Researcher: The target is FeS assembly SUF system protein, and the binder is a nanobody. Residue numbers run sequentially along each chain as shown.

Target sequence: MGDISEDQIMEQLEEVVDPEFDINIVDLGLIYEVTVEGNKVDILMTLTTRGCPFHGIFRDIINEELNKLDGVEEIDIELTFDPHWDPEMMSDEARREFGNIPGRSAF

Starting nanobody: EVQLVESGGGLVQAGGSLRLSCVASGIISSNSAMAWYRQPPGNERDWVATITPWRTDYADSVKGRFTVSRDNAKNTLYLQMNSLEPEDTATYYCWDVKNKIWGQGTLVTVSS

This is the structural model for those sequences.
């Protein structure tokens, strides 16, 4: 059936960009866990702020991107803020790109 | 029922090192996100570090001094703390992010 791996899901999530930061959600550090059981994908993630107005949009975008993968039938997304997102959660690559623009280095 | 038990805390002089352990009573998935928090006396719990299969992340105040790691075969999460300062004095807790389970805490006291 579906031989989807957690690594494939993480790779696909790199296509989902946070519109506020213009950084994909994986490099931004928003993904805490991914679990794949057959055709079901469970994602545990956070947002940059607890009151982010885009969380519903993120669910829609994530669903759209992951459904491009053959074998994905069900996607559950759980939000948590323990831990809260912190700018230190950004990848080194994202931090280097962000640091080339003065406003981004203010983190 | 999964329980988390921290150990390794104690009294140490500034500049010293300690290694904390957090042992789980049940099997922790290699995919589980785990975290360390600390609660300084009279203050709220603060996030310290997070470990997932894909990365480790650290609060700015400890980055470069603390290292989180895990040994999945032993069901154990570690926090190596170097270059300790009095401000690191706190009760340290491990946290299972998905299951929302706190450990009991281990006290670290850093003296001048």
């Amino acid at each position: 059936m579906g031989d989807i791996s957690e690594d494939q899901i993480m790779e696909q999530l790199e296509e989902v960009v946070d519109p506020e930061f213009d950084i994909n959600i994986v490099d931004l550090g928003l993904i805490y866990e991914v679990t794949v059981e057959g055709n079901k994908v469970d994602i545990l993630m956070t947002l940059t702020t607890r009151g982010c107005p885009f969380h519903g949009i993120f669910r829609d975008i994530i669903n759209e991107e992951l459904n491009k993968l053959d074998g994905v039938e069900e996607i559950d997304i759980e939000l948590t803020f323990d831990p809260h997102w912190d700018p230190e959660m950004m990848s080194d690559e994202a931090r280097r790109e962000f640091g080339n623009i003065p406003g981004r280095s203010a983190f | 029922e999964v329980q988390l038990v921290e150990s390794g805390g104690g009294l140490v002089q500034a500049g010293g090192s300690l290694r904390l352990s957090c042992v789980a009573s049940g099997i922790i998935s290699s995919n589980s996100a785990m975290a360390w928090y600390r609660q300084p006396p009279g203050n709220e719990r603060d996030w310290v570090a997070t470990i997932t299969p894909w990365r480790t992340d650290y609060a700015d105040s400890v980055k470069g001094r603390f290292t989180v790691s895990r040994d999945n075969a032993k069901n154990t999460l570690y926090l190596q703390m170097n270059s300790l300062e009095p401000e690191d004095t706190a009760t340290y807790y491990c946290w299972d992010v998905k299951n929302k389970i706190w450990g009991q805490g281990t006290l670290v006291t850093v003296s001048s």

Every statement about binding here, and every structure, comes from computation and not from a laboratory measurement. The starting nanobody is the first reference. Take Ser32Asn, in CDR1. The serine makes only slight contact with the target's Glu33. What does the longer amide side chain do there?

Modeller: This variant is predicted to bind more weakly than the reference, which stays in place. The model finds no placement of Asn32 that it trusts, so there are no new contacts to read. Asparagine is bulkier than serine, and a tight fit may be part of the problem, but that is only an inference.

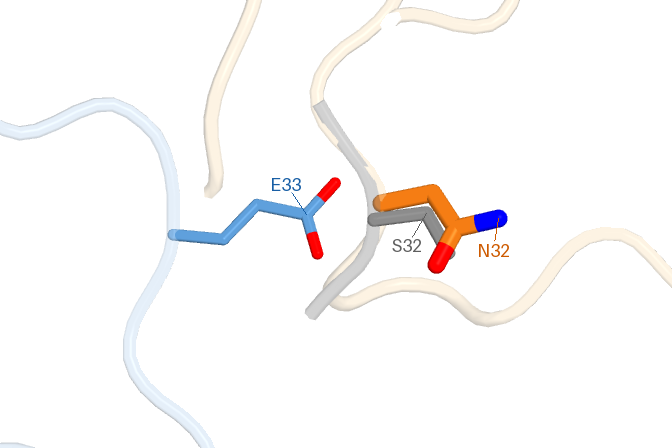
Ser32Asn in close-up, with the old side chain in gray, the new one in orange and the target's Glu33 in blue. Here and below, any dashes link polar atoms that lie close in one sampled model; a bond that most other predictions lack is treated as absent in the text.

Researcher: At the same position, still on the starting nanobody, consider Ser32Asp. The serine's light touch on the target's Glu33 is again what is being replaced, this time by a negative charge.

Modeller: It ranks worse than the reference, so serine is kept. No reliable position emerges for the aspartate either. The likely reason is charge: a negative side chain is being placed near the target's Glu33, which is also negative, and the two should repel.

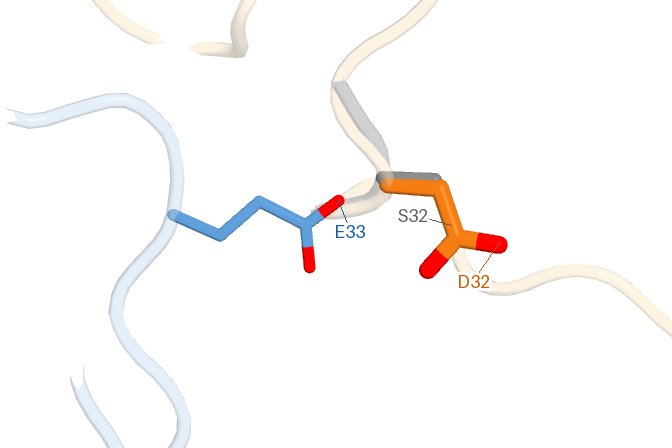
Ser32Asp in close-up, shown with the target's Glu33.

Researcher: Move to CDR2 and Arg55Met. In the reference, Arg55 lies at the edge of the contact area, just reaching the target's Val26, Gly29 and Met89. Methionine is also long and flexible, but has no charge.

Modeller: The methionine variant is expected to be a weaker binder, and the reference does not change. Where Met55 would sit is left unsettled by the model. Since length is roughly preserved, loss of the positive charge is a reasonable suspect, the more so because this target surface carries many acidic residues.

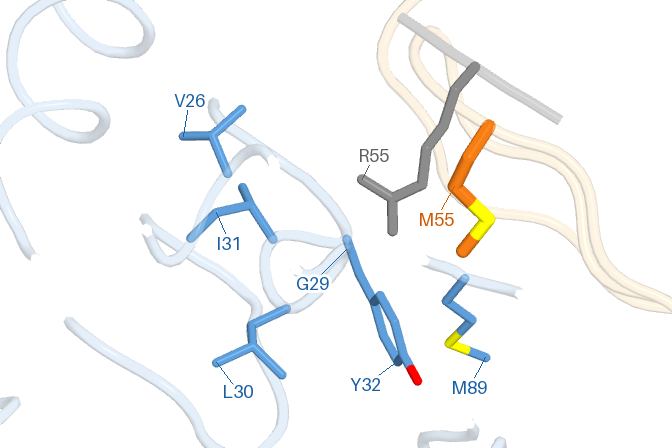
Arg55Met in close-up, with the target's Val26, Gly29, Ile31, Tyr32 and Met89 among the residues drawn.

Researcher: Next is CDR3, with Val97Phe. Val97 nestles against the target's Leu44 and Pro83, both greasy. Phenylalanine is greasy too, and much larger.

Modeller: In silico, Val97Phe underperforms the reference, and valine remains. The prediction does not settle on a pose for the phenylalanine. Its character suits Leu44 and Pro83, so size is the more likely obstacle: the space that holds a valine may not admit an aromatic ring.

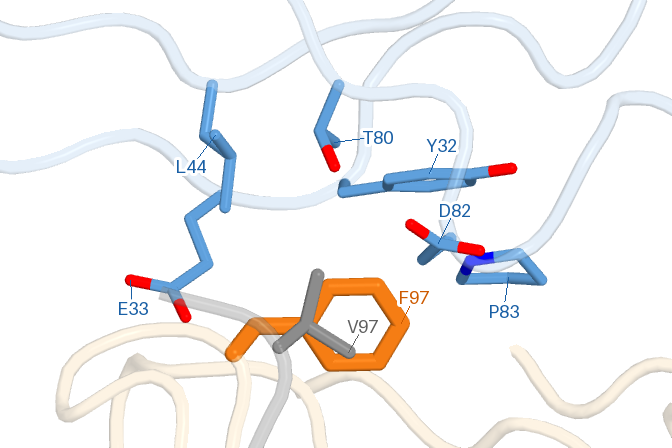
Val97Phe laid onto the earlier design's pose, with the target's Leu44, Thr80, Asp82 and Pro83 among the residues drawn.

Researcher: Back in CDR2, what about Arg55His? The arginine still has only its marginal contacts with the target's Val26, Gly29 and Met89. Histidine is shorter and, near neutral pH, mostly uncharged.

Modeller: Affinity is expected to drop, so the reference keeps Arg55. As with methionine, the new side chain has no dependable modelled position. Both replacements give up most or all of the positive charge, which fits the same explanation, though no contact proves it.

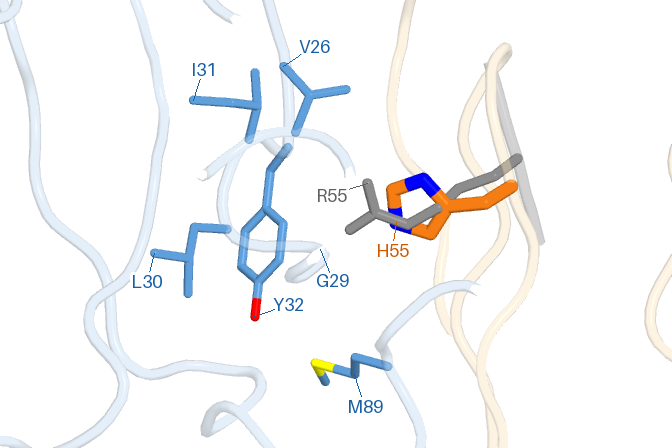
Arg55His in close-up, with the target's Val26, Gly29, Ile31, Tyr32 and Met89 among the residues drawn.

Researcher: Now Lys98Ser, in CDR3. The lysine lies along the target's Leu44. Serine is short and cannot cover that leucine in the same way.

Modeller: The two are predicted to be about level, and the reference is retained. Ser98 forms a hydrogen bond with the target's Glu33 in place of the contact with Leu44. Elsewhere, the binder's Lys100 gains a salt bridge with the target's Glu78, while the binder's Thr52 loses its contact with the target's Tyr32. Gains and losses may roughly cancel.

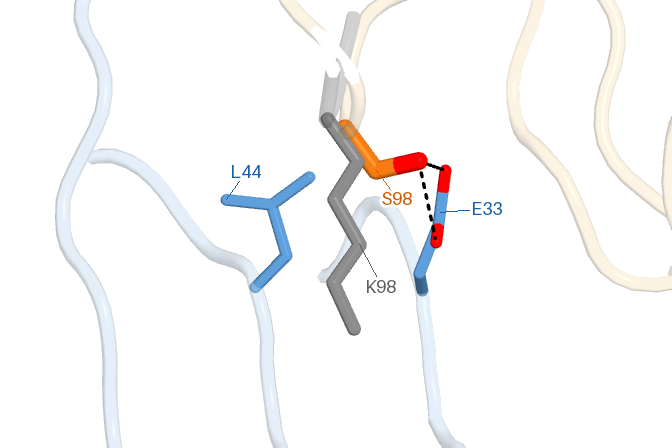
Lys98Ser in close-up, shown with the target's Glu33 and Leu44.

Researcher: In CDR1, consider Asn31Tyr. Asn31 has only glancing contact with the target's Glu6, Glu33 and Val34. Tyrosine would bring a large aromatic ring.

Modeller: This one ranks worse, and Asn31 stays in the reference. The model is not confident about where the tyrosine goes. A ring of that size may be hard to accommodate here, although without a trusted placement the cause remains open.

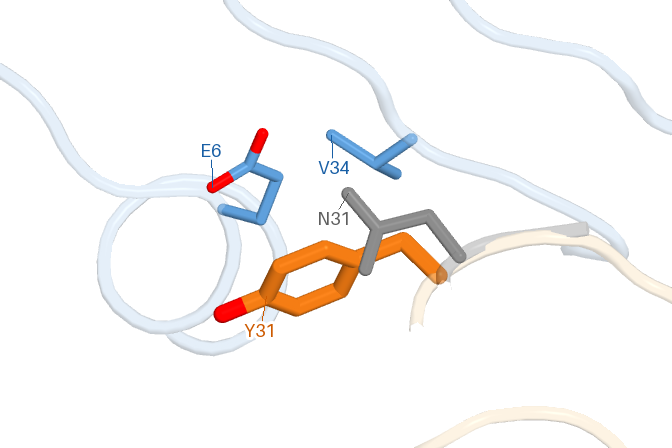
Asn31Tyr in close-up, shown with the target's Glu6 and Val34.

Researcher: Two positions along is Ala33Phe, also in CDR1. The binder's Ala33 sits against the target's Tyr32 and Glu33, and its backbone makes a hydrogen bond to that Glu33. What happens when the small methyl group becomes a benzyl group?

Modeller: Ala33Phe is predicted to bind more weakly, so the alanine is kept. No convincing pose is found for Phe33. Alanine's small size probably lets the two chains come close at this point, and a bulky ring would be expected to push them apart.

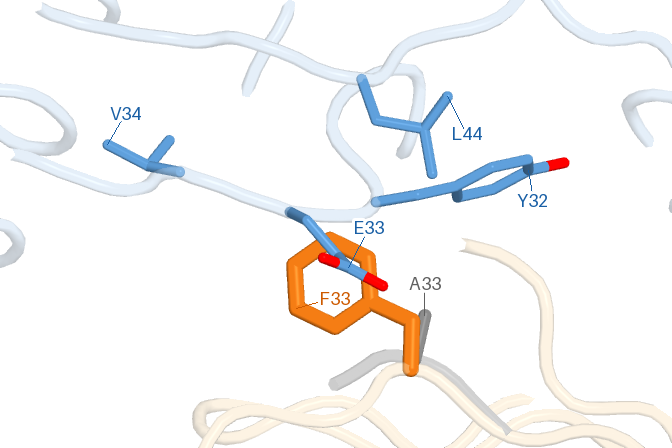
Ala33Phe laid onto the earlier design's pose, with the target's Tyr32, Glu33, Val34 and Leu44.

Researcher: Return to CDR3 for Val97Tyr. The valine's partners are again the target's Leu44 and Pro83. Tyrosine adds a hydroxyl group to the large ring.

Modeller: The variant is expected to be a weaker binder than the reference, which is unchanged. Tyr97, like Phe97, has no placement the model stands behind. The hydroxyl brings no predicted rescue, which is consistent with bulk being the difficulty.

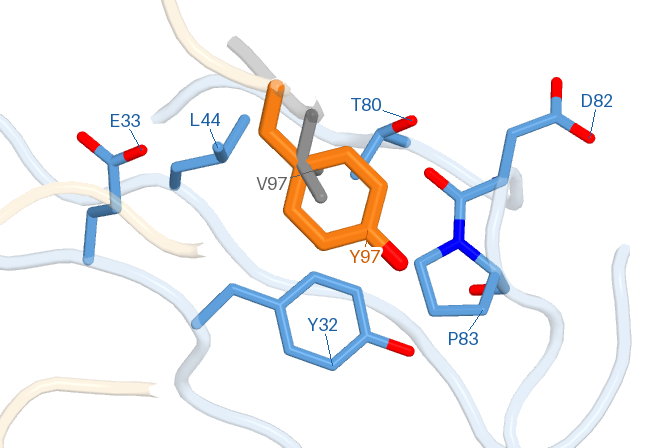
Val97Tyr laid onto the earlier design's pose, with the target's Leu44, Thr80, Asp82 and Pro83 among the residues drawn.

Researcher: Then Asp57Gln, towards the end of CDR2. Asp57 rests against the target's Met89. Glutamine is polar but neutral, and one carbon longer.

Modeller: Asp57Gln is predicted to reduce affinity, and the aspartate remains in the reference. The position of Gln57 is uncertain. The substitution changes both charge and length, so either could matter, and the aspartate's one listed neighbour, a methionine, does not show why a negative charge would help.

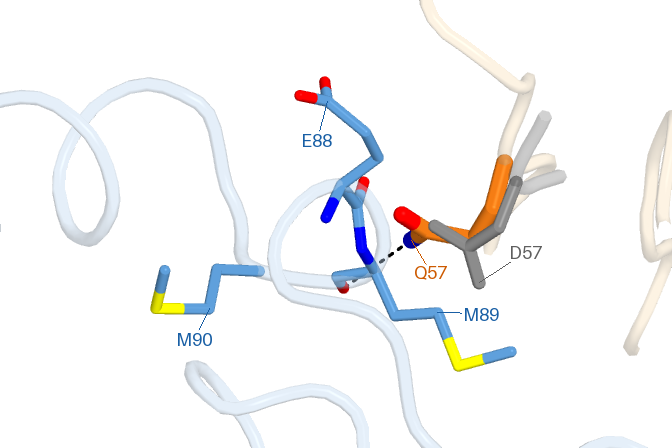
Asp57Gln in close-up, shown with the target's Glu88, Met89 and Met90.

Researcher: Still in CDR2, take Thr52Asn. Thr52 sits against the target's Tyr32 without a hydrogen bond to it. Asparagine is similar in size but carries an amide.

Modeller: Here the predicted gain is large: the variant far outranks the starting nanobody and becomes the new reference. The Asn52 side chain forms a hydrogen bond to the backbone of the target's Tyr32. Nearby, the binder's Asn31 and Trp54 both gain contact with the target's Glu6, while Ala33 loses its contact with the target's Glu33. The new hydrogen bond is the likeliest source of the gain, with the added contacts at Glu6 perhaps contributing.

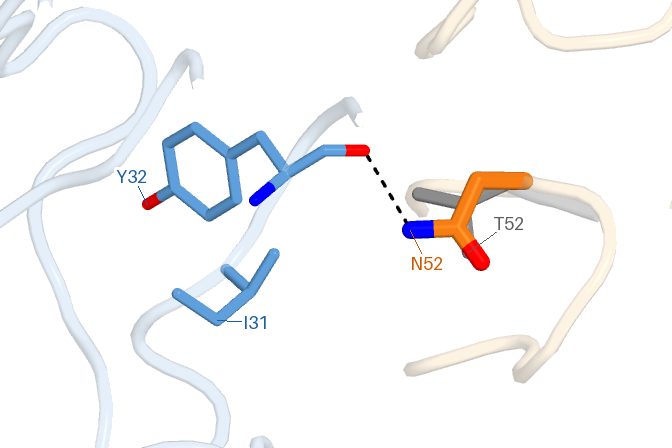
Thr52Asn in close-up, shown with the target's Ile31 and Tyr32.

Researcher: With Asn52 in the reference, consider Arg55Lys. In this new background, the Arg55 side chain is modelled with a hydrogen bond to the backbone of the target's Met89. Lysine is a simpler positive side chain.

Modeller: It outperforms the reference in silico, by a plain margin, and is carried forward. Yet Lys55 only grazes the target's Gly29 and Met89, and the hydrogen bond is gone, so the contacts do not explain the improvement. What can be said is that lysine keeps the positive charge that methionine lacks and histidine mostly lacks.

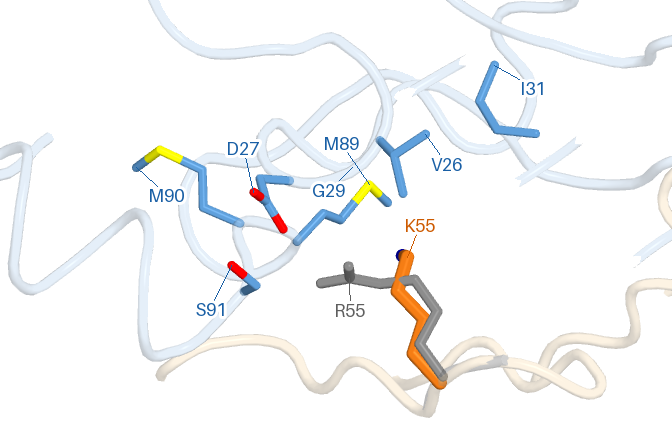
Arg55Lys in close-up, with the target's Val26, Asp27, Gly29, Ile31 and Met89 among the residues drawn.

Researcher: The reference now holds Asn52 and Lys55. In that setting, try Asn31Tyr again. Asn31 has a better-defined role than it had at the start, with a hydrogen bond to the target's Glu6.

Modeller: The tyrosine variant ranks worse here too, and Asn31 stays. This time the new residue does have a modelled contact: Tyr31 lies against Glu6, but without the hydrogen bond. Losing that polar link to an acidic residue is a sensible reason for the predicted decline.

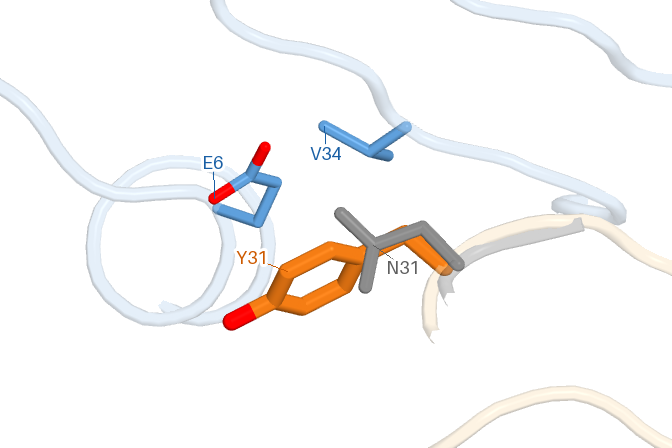
Asn31Tyr in close-up on the later reference, shown with the target's Glu6 and Val34.

Researcher: Next door is Ser32Tyr. Ser32 still has just a faint contact with the target's Glu33. Does a large aromatic side chain make more of this spot?

Modeller: The prediction is for weaker binding, and the reference keeps its serine. Tyr32 on the binder makes no more of the target's Glu33 than the serine did. The extra bulk appears to buy nothing, and accommodating it may carry a cost.

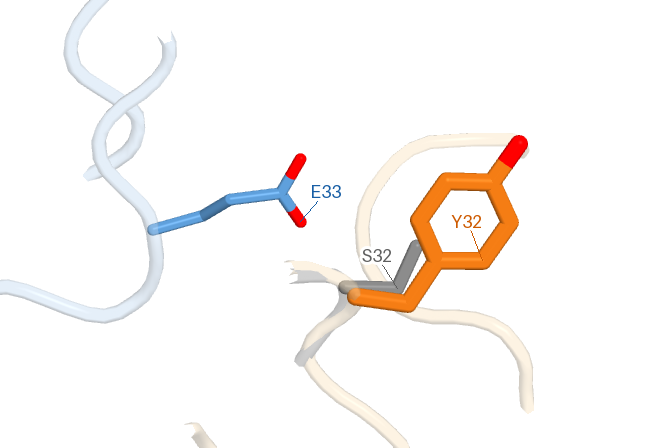
Ser32Tyr in close-up, shown with the target's Glu33.

Researcher: Consider Asp57Leu in CDR2. Asp57 is against the target's Met89, as before. Leucine is greasy, which on paper should suit a methionine.

Modeller: Asp57Leu falls far behind the reference in the predicted ranking, so aspartate is retained. Leu57 still sits against Met89, so the listed contact survives and cannot account for the large drop. Glutamine and leucine both remove the negative charge, which suggests the charge matters, but how it helps is not visible.

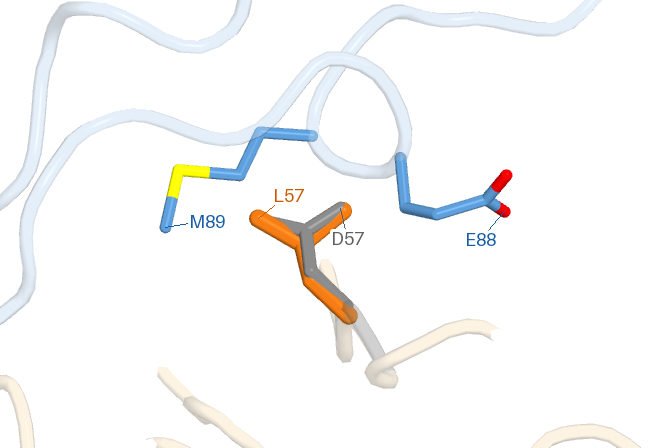
Asp57Leu in close-up, shown with the target's Glu88 and Met89.

Researcher: What about Asn52Phe? It replaces the asparagine whose side chain hydrogen-bonds to the backbone of the target's Tyr32 with a ring that cannot form that bond.

Modeller: Affinity is expected to fall sharply, and Asn52 remains in the reference. Phe52 has no well-determined position. The loss of the hydrogen bond is the simplest explanation, and the much larger side chain may add to the trouble.

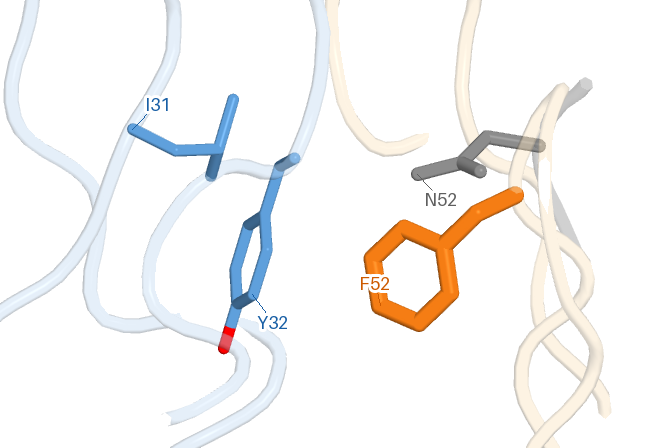
Asn52Phe in close-up, shown with the target's Ile31 and Tyr32.

Researcher: Back to CDR1 with Ser32Ala. The serine barely meets the target's Glu33, and alanine removes its hydroxyl group while staying small.

Modeller: Ser32Ala is predicted to bind more tightly than the reference, a plain improvement, and it becomes the new reference. Ala32 has the same slight contact with Glu33, so no new interaction explains the result. One possible reading is that the hydroxyl had no partner on the target, and that burying it cost something.

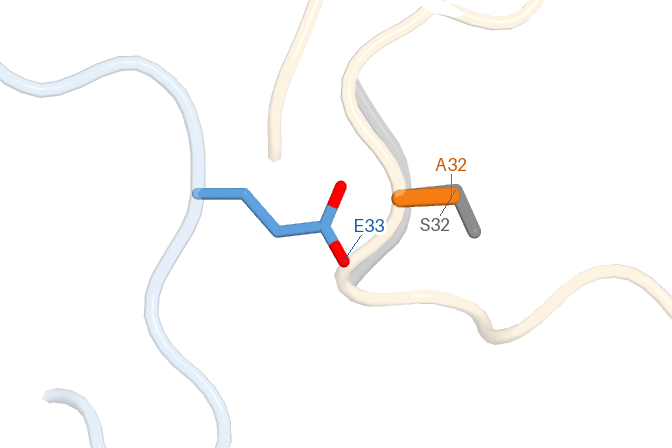
Ser32Ala in close-up, shown with the target's Glu33.

Researcher: On the reference with Ala32, Asn52 and Lys55, consider Val97Asn. Val97 is still in contact with the target's Leu44 and Pro83. Asparagine is not much larger, but it is polar.

Modeller: The variant ranks far worse, and the reference stands. The model cannot place Asn97 with confidence. A polar amide is a poor match for a leucine and a proline, so lost greasy contact is the probable reason.

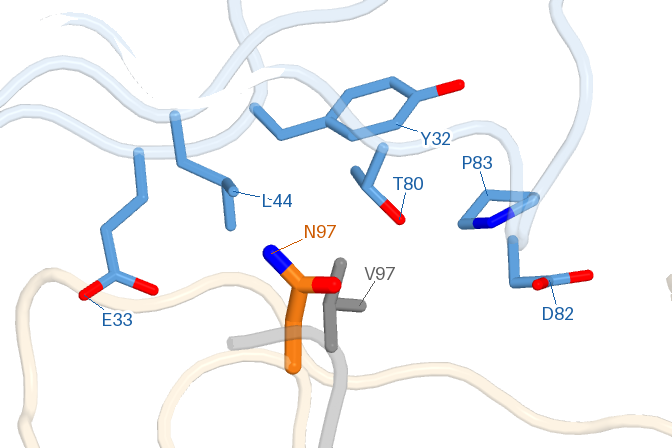
Val97Asn laid onto the earlier design's pose, with the target's Leu44, Thr80, Asp82 and Pro83 among the residues drawn.

Researcher: Which design is the best overall, then?

Modeller: It is the starting nanobody with Ser32Ala + Thr52Asn + Arg55Lys, predicted to be a far stronger binder than the start. Each substitution was judged alone against the reference of its moment, so each predicted gain belongs to a single change.

Best design: EVQLVESGGGLVQAGGSLRLSCVASGIISSNAAMAWYRQPPGNERDWVATINPWKTDYADSVKGRFTVSRDNAKNTLYLQMNSLEPEDTATYYCWDVKNKIWGQGTLVTVSS

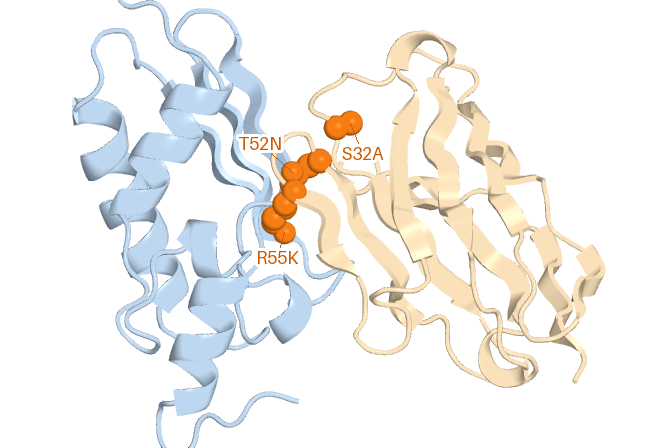
The whole complex, with the target in pale blue, the binder in pale orange, and the side chains that differ from the start, at positions 32, 52 and 55, as orange spheres.

Researcher: What does this target want from a binder?

Modeller: The predictions favor a small side chain at 32, where alanine leads and asparagine, aspartate and tyrosine all rank below serine. Position 33 also favors a small residue: Ala33 fits beside the target's Tyr32 while its backbone bonds to the target's Glu33. At 31, asparagine is preferred to tyrosine in both backgrounds, and it reaches the target's Glu6.

In CDR2, position 52 wants a side chain that can hydrogen-bond to the backbone of the target's Tyr32; asparagine does, and phenylalanine cannot. Position 55 favors a full positive charge, with lysine ahead of arginine for reasons the contacts leave open. Position 57 favors aspartate, also without a clear cause.

In CDR3, position 97 calls for a compact, greasy side chain against the target's Leu44 and Pro83, neither a large ring nor a polar amide. Position 98 is more tolerant, since serine is predicted to do about as well as lysine.

Other contacts were never varied, so their value is inferred from the model alone. Trp54 touches the target's Glu6, Met10 and Val34 and hydrogen-bonds to Asp7. Tyr37 and Trp47 cover Pro83, with Trp47 also reaching Asp86 and Met89. Trp95 hydrogen-bonds to the backbone of Asp82. Lys63 pairs with the target's Glu88, and Lys98 and Lys100 with its Glu78.

That pattern suggests positive or hydrogen-bonding groups facing the target's acids, and greasy ones over its leucine, proline and methionine. What to avoid is bulk at 31, 32, 33 and 97, and added negative charge beside Glu33. The binder's Asp60, close to the target's Glu88, is a like-charge pairing that remains untested.